The target is the head decoration protein from Vibrio.

Target sequence: MEETEYTPDNSLLSPPVTTRGVIKAGEAFAPLTPLMRDDVDTATLVVWDGTPGTAVAMSARTITDTGADQTSVIYPQGGFRISSVNWPETVVTVKAKRAAFIGSAIYVDDDA

Starting minibinder sequence: SLPPVRVKASVELKRIGGIIIVTIRVIAEDPKGIYIVEVIFVSDDPKANIYEDIATHLKIIGYHLEKKYPDYDITIRLENEGDNYFLFVTIQ

Predicted starting complex, target first:
Amino acid sequence: MEETEYTPDNSLLSPPVTTRGVIKAGEAFAPLTPLMRDDVDTATLVVWDGTPGTAVAMSARTITDTGADQTSVIYPQGGFRISSVNWPETVVTVKAKRAAFIGSAIYVDDDA
Amino acid sequence: SLPPVRVKASVELKRIGGIIIVTIRVIAEDPKGIYIVEVIFVSDDPKANIYEDIATHLKIIGYHLEKKYPDYDITIRLENEGDNYFLFVTIQ
């Protein structure tokens, strides 16, 4: 028996849409983590490294490393509150966070 | 005090060959009428964790319920027993 409880936290700025993506072997992350294409196997997604304009998806669930590529639900589009997103520790400013998804179908915004 | 909201919620799985069609439905009724949220997705990966996929989609349900009932406390809980899924929603 499994049990999950969810209380709305206002992290979404738009009605969410989901799809499937392939997560590269070795990746682990929490939900609402910016994802980018791997530069070697561009059919897979990895945690966004902070490079402006390269984030293309938002994670939708916890991923743990299994040693193999994994198919996962992801968000390919939508609006997300900056304060709800799990940014890389090296990305601190609102300017850098807003720059992550430029050119994608995702936007981030906040009252921050 | 806020008007009462009566809620019915369900998860239905329809298996067709190698795919599973999942429907998450919440029906909320208050004195002004009936509000329905329905999320449908397809699982076609036999290695997919259906429970986790359903749990992931609860955020979508929560988004719509919060927009409709912004002054209420909303809780969404998913449980399973084997292949049977139970969705419990409160709006209060």

Every structure and every shift in binding described here is a computer prediction, not a measurement.

## Position 43

What does tryptophan in place of Ser43 do on the binder's third strand? The starting design has no reliable placement on the target, so the serine's contacts are unknown. The change is predicted to be harmless, but no improvement. The placement stays uncertain, and the starting design remains the current lead.

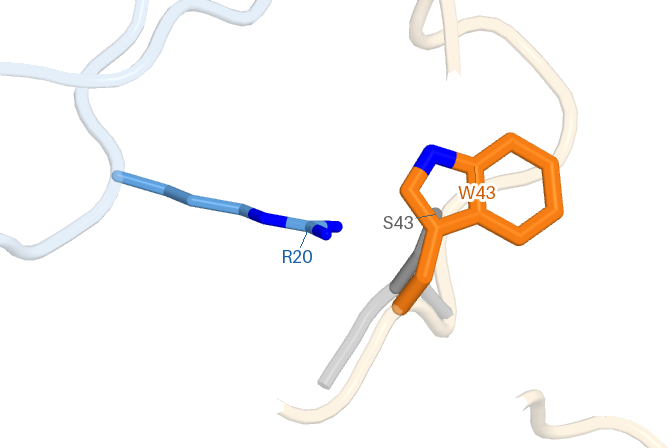
Tryptophan (new, orange) in place of Ser43 (old, gray), with the target's Arg20 (blue). The close-ups each come from a single predicted structure, whose polar contacts are dashed; the text counts only contacts that most of the models share.

## Position 77

How about tryptophan in place of Arg77, on the fourth strand, whose partners are also unknown? The predicted effect is negative. Neither design settles into a trustworthy pose, so contacts cannot say why.

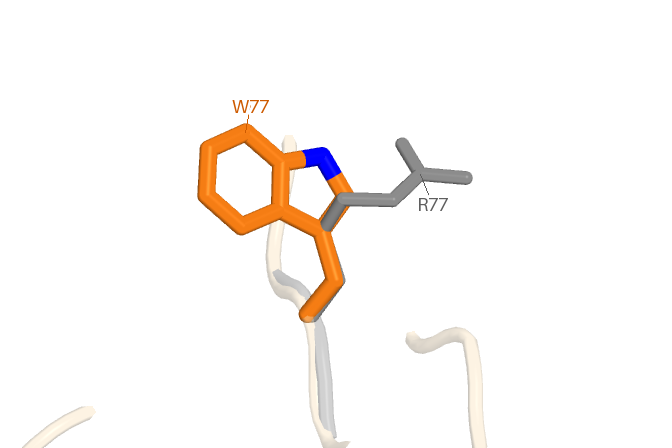
Tryptophan in place of Arg77, with the old binder laid onto the new pose and no target residue close enough to draw.

## Position 74

What happens with glycine in place of Ile74, another fourth-strand residue without assignable contacts? This is computed to be unfavorable. Glycine's flexibility may loosen the strand, though the variant's pose is too uncertain to tell.

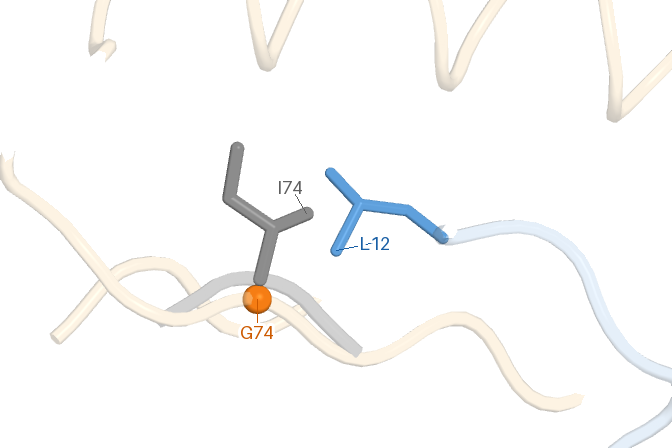
Glycine in place of Ile74, with the target's Leu12 and the old binder laid onto the new pose.

## Position 62

Does tryptophan in place of Gly62 suit the binder's helix? The glycine's neighbors on the target are unknown, and the change is predicted to be harmful. No dependable pose emerges to explain it.

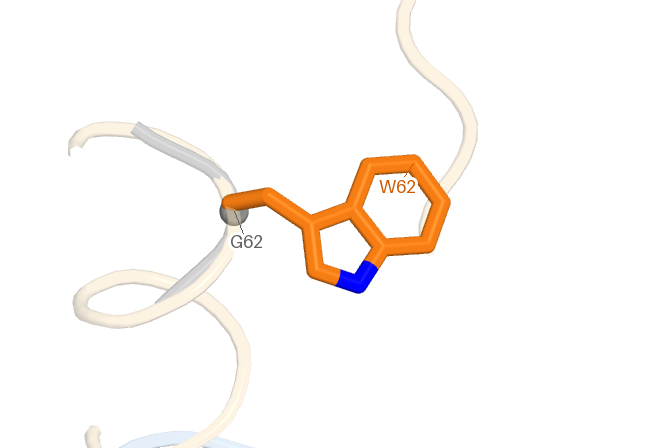
Tryptophan in place of Gly62, with the old binder overlaid on the new pose and no target residue in range.

## Position 58

What about phenylalanine in place of Leu58, a helix residue with no established partners? It is predicted to be tolerated. The new ring rests against the target's Tyr6, but the variant only about matches the current lead and is not kept.

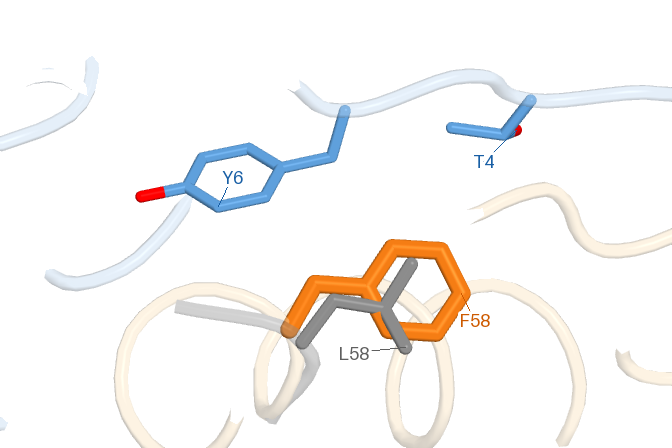
Phenylalanine in place of Leu58, with the target's Thr4 and Tyr6.

## Position 51

How does asparagine in place of Tyr51 fare? This helix tyrosine has no contacts that can be trusted in the current lead. Replacing it is predicted to be damaging. Lost aromatic surface may matter, but the variant's placement is just as unclear.

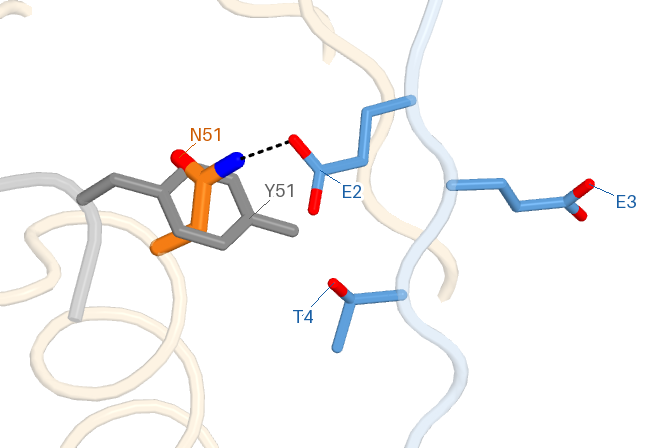
Asparagine in place of Tyr51, with the target's Glu2, Glu3 and Thr4.

## Position 76

What comes of histidine in place of Ile76, on the fourth strand, where contacts are still undefined? The predicted effect is negative. The pose remains unresolved, so a preference for a nonpolar side chain is only a guess.

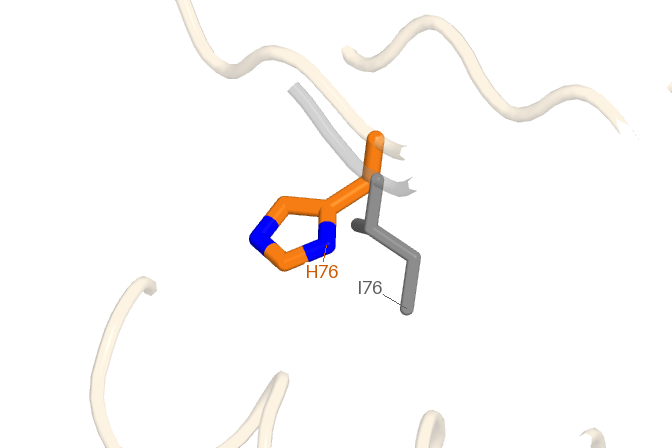
Histidine in place of Ile76, with the old binder overlaid on the new pose and no target residue near enough to show.

## Position 56

Does isoleucine in place of Thr56, a helix residue with no known partners, make a difference? It is predicted to be helpful, and this variant becomes the current lead. The binder now has a credible pose, with Ile56 nestled against the target's Ala60, Arg61 and Val73. A hydrocarbon side chain probably suits this patch, including the arginine's carbon stem, better than threonine's hydroxyl does.

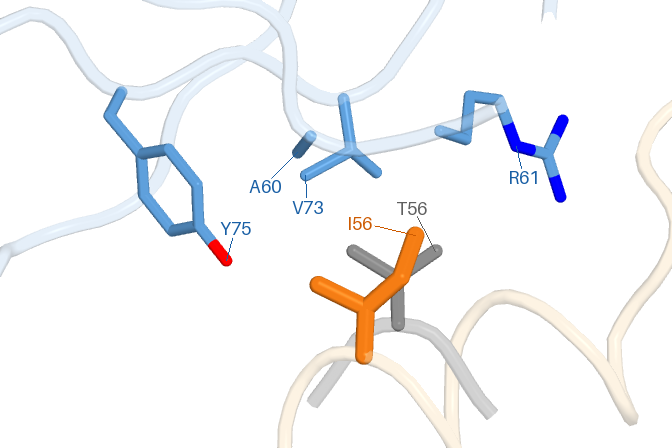
Isoleucine in place of Thr56, with the target's Ala60, Arg61, Val73 and Tyr75.

## Position 52

What follows from tyrosine in place of Glu52, which forms a salt bridge from the helix to the target's Arg61? The change is computed to be strongly unfavorable. The binder can no longer be placed reliably, suggesting that the charge pair helps anchor the helix.

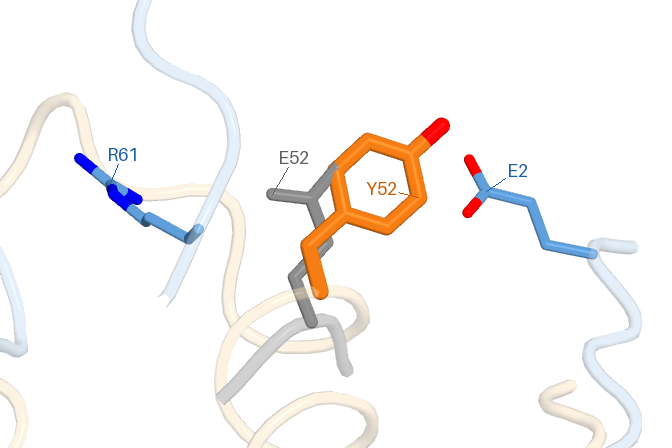
Tyrosine in place of Glu52, with the target's Glu2 and Arg61.

## Position 79

What does arginine in place of Glu79 do? This fourth-strand glutamate lies against the target's Glu3, which is also negatively charged. The predicted effect is positive, and the change is carried forward.

Arg79 touches the target's Met1 and Glu3, and relief of charge repulsion is the likely benefit. Elsewhere, the binder's Tyr63 and Arg77 gain contacts with the target's Leu13 and Glu5 respectively, while its Asn80 loses a hydrogen bond to the target's Glu2 backbone.

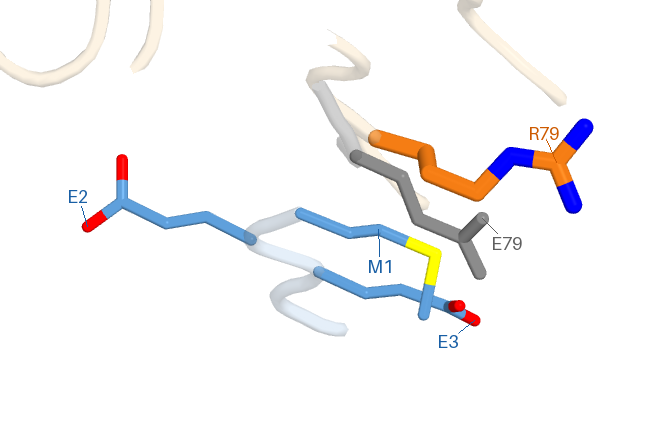
Arginine in place of Glu79, with the target's Met1, Glu2 and Glu3.

## Position 53

How does the helix take tyrosine in place of Asp53? The aspartate makes a salt bridge with the target's Arg61 and touches its Val73. The change is predicted to be severely damaging. Tyrosine still meets Val73, but the salt bridge disappears, as does a hydrogen bond from the binder's Val42 backbone to the target's Arg20. A bulky neutral ring seems a poor substitute for a small acid here.

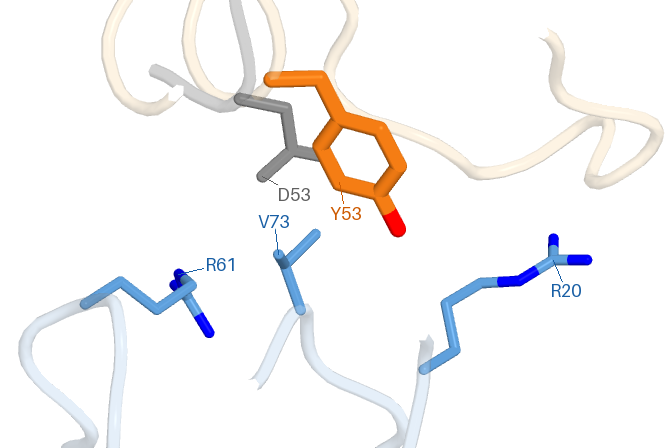
Tyrosine in place of Asp53, with the target's Arg20, Arg61 and Val73.

## Position 78

What about proline in place of Leu78, whose backbone hydrogen-bonds to that of the target's Thr4? The predicted effect is sharply negative, and no convincing pose remains. Proline lacks an amide hydrogen and fits strands poorly, so it probably disrupts the fourth strand's pairing with the target.

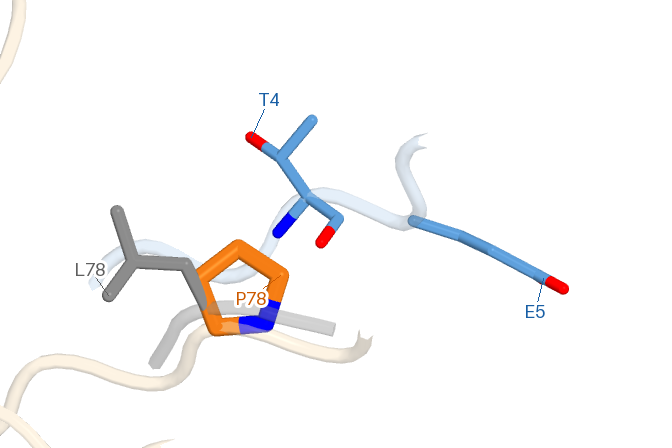
Proline in place of Leu78, laid onto the earlier design's pose, with the target's Thr4 and Glu5.

## Position 55

Does leucine in place of Ala55 matter, when this helix alanine has no consistent contact with the target? The change is predicted to be advantageous and joins the current lead. Leu55 reaches the target's Thr4, plausibly filling space that alanine leaves empty.

The binder's Tyr51 also gains a hydrogen bond to the target's Glu3 backbone, and its Ile56 and Arg77 meet the target's Tyr75 and Glu3 respectively. The binder's Lys59, however, lets go of the target's Asp9, Ser11 and Leu12.

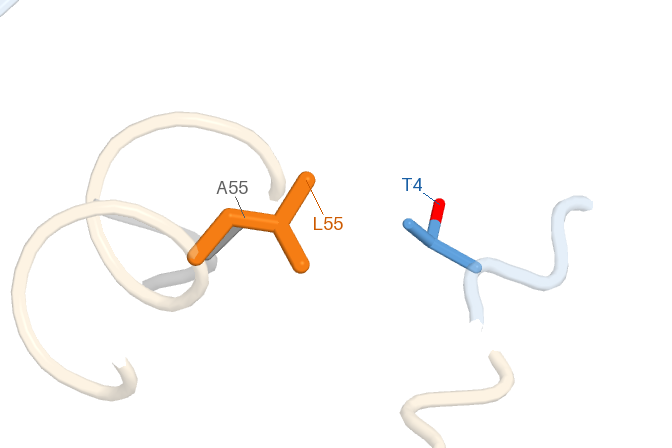
Leucine in place of Ala55, with the target's Thr4.

## Position 76 again

What happens with methionine in place of Ile76? The isoleucine now leans on the target's Tyr6, and their backbones share a hydrogen bond. The change is predicted to be tolerated, with no clear gain, so isoleucine stays.

Methionine keeps both interactions and adds the target's Pro8. The binder's Lys59 recovers its three partners, while its Ile56 loses the target's Tyr75. Either nonpolar side chain appears adequate.

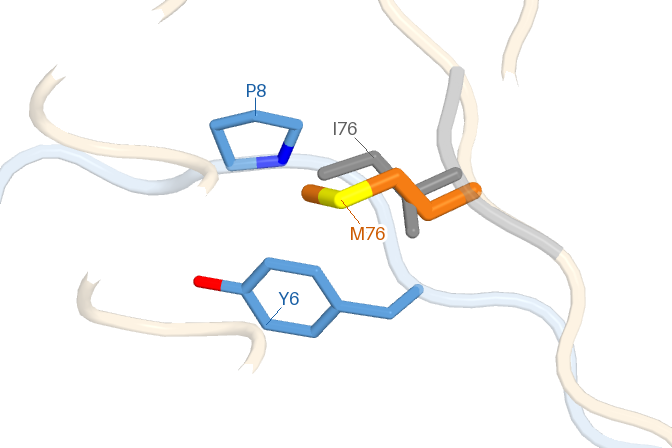
Methionine in place of Ile76, with the target's Tyr6 and Pro8.

## Position 53 again

How does glycine in place of Asp53, a salt-bridge partner of the target's Arg61, fare? It is predicted to be harmful. Glycine makes no lasting target contact, and the binder's Tyr63 loses the target's Leu13, although its Lys59 regains the same three partners. Both replacements at this position remove the charge pair, the likely shared cost; tyrosine's bulk may explain its larger penalty.

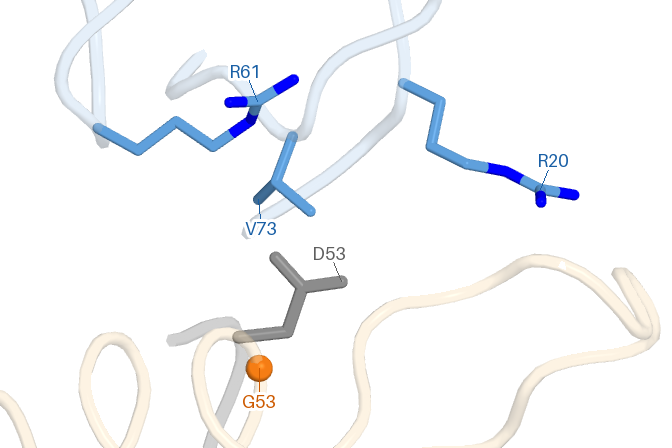
Glycine in place of Asp53, with the target's Arg20, Arg61 and Val73.

## Position 57

What comes of leucine in place of His57, a helix residue that touches and hydrogen-bonds to the target's Thr18? This is computed to be highly unfavorable. Leucine finds no stable partner, and the binder's Glu52 loses its packing against the target's Arg61, though its Lys59 gains a salt bridge to the target's Asp9. Thr18 probably needs a polar partner, which leucine cannot be.

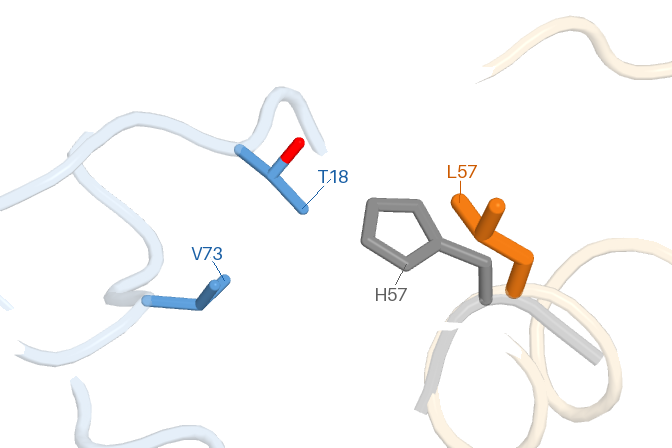
Leucine in place of His57, with the target's Thr18 and Val73.

## Position 63

Does serine in place of Tyr63 suit the helix? The tyrosine lies along a target loop, across Leu12, Leu13, Ser14 and Pro15. The predicted effect is negative. Serine reaches only Leu12 and Pro15. The binder's Lys67 picks up contacts with the same loop, apparently too little to make up for the broad ring.

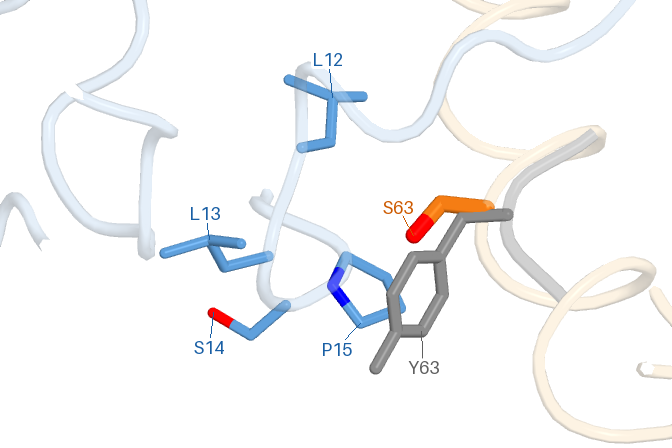
Serine in place of Tyr63, with the target's Leu12, Leu13, Ser14 and Pro15.

## Position 64

What about tryptophan in place of His64, which reaches from the helix to the target's Pro15? The change is predicted to be harmless but brings no advantage, and it is not kept. Tryptophan meets the same proline, while the binder's Tyr63 slips off the target's Leu13. The larger ring seems to find nothing more to hold.

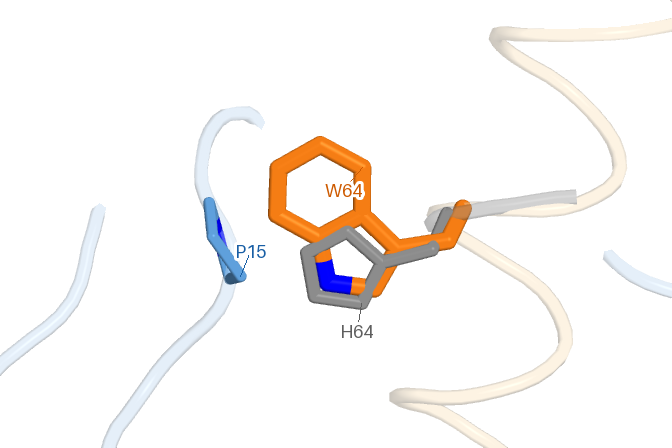
Tryptophan in place of His64, with the target's Pro15.

## Position 66

What does arginine in place of Glu66 do, where the helix meets the target's Pro8? It is computed to be favorable, and the variant becomes the current lead. Arg66 keeps that contact, extends to the target's Asp9 and Asn10, and hydrogen-bonds to the Asp9 backbone. A long, positive hydrogen-bond donor likely suits this aspartate-bearing loop better than another acid.

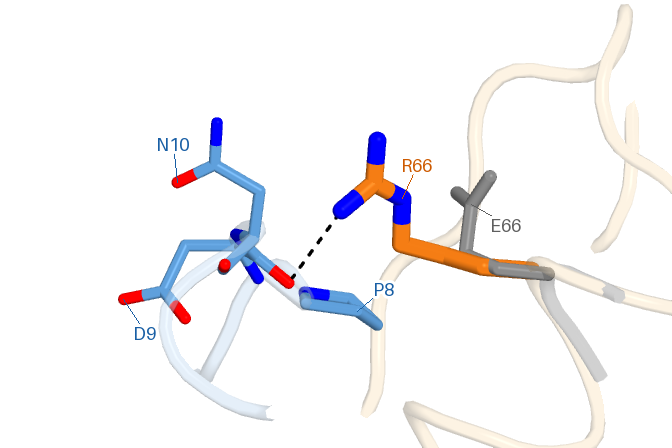
Arginine in place of Glu66, with the target's Pro8, Asp9 and Asn10.

## The best design

The best design carries Leu55, Ile56, Arg66 and Arg79. Against the starting design, their combined predicted effect is strongly positive, and the interface is modelled with confidence.

Final sequence: SLPPVRVKASVELKRIGGIIIVTIRVIAEDPKGIYIVEVIFVSDDPKANIYEDILIHLKIIGYHLRKKYPDYDITIRLRNEGDNYFLFVTIQ

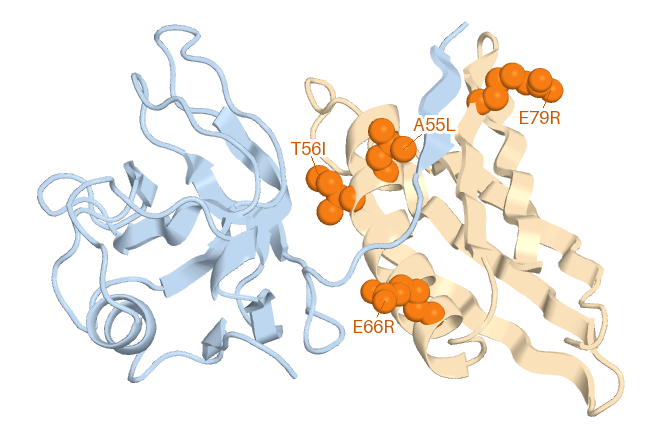
The final complex, with the target pale blue, the binder pale orange and side chains that differ from the start as orange spheres.

## What this target wants

The predictions favor a binder that grips mainly with a strand and a helix. On the strand, Ile76, Leu78 and Asn80 pair backbones with the target's Tyr6, Thr4 and Glu2. Isoleucine or methionine serves at position 76, and arginine is preferred to glutamate at 79, beside the target's Glu3.

On the helix, they favor acids at 52 and 53 for the target's Arg61, and a hydrogen-bonding histidine at 57 for its Thr18. Sizable nonpolar side chains fit at 55, against the target's Thr4, and at 56, against its Ala60 and Val73 patch. Tyrosine is favored at 51 and 63, and arginine at 66, by the target's Asp9.

They argue against proline in the pairing strand, removing the partners of the target's Arg61 or Thr18, and shrinking either of those tyrosines. Bulk alone appears insufficient, since none of the tryptophan variants improves predicted binding.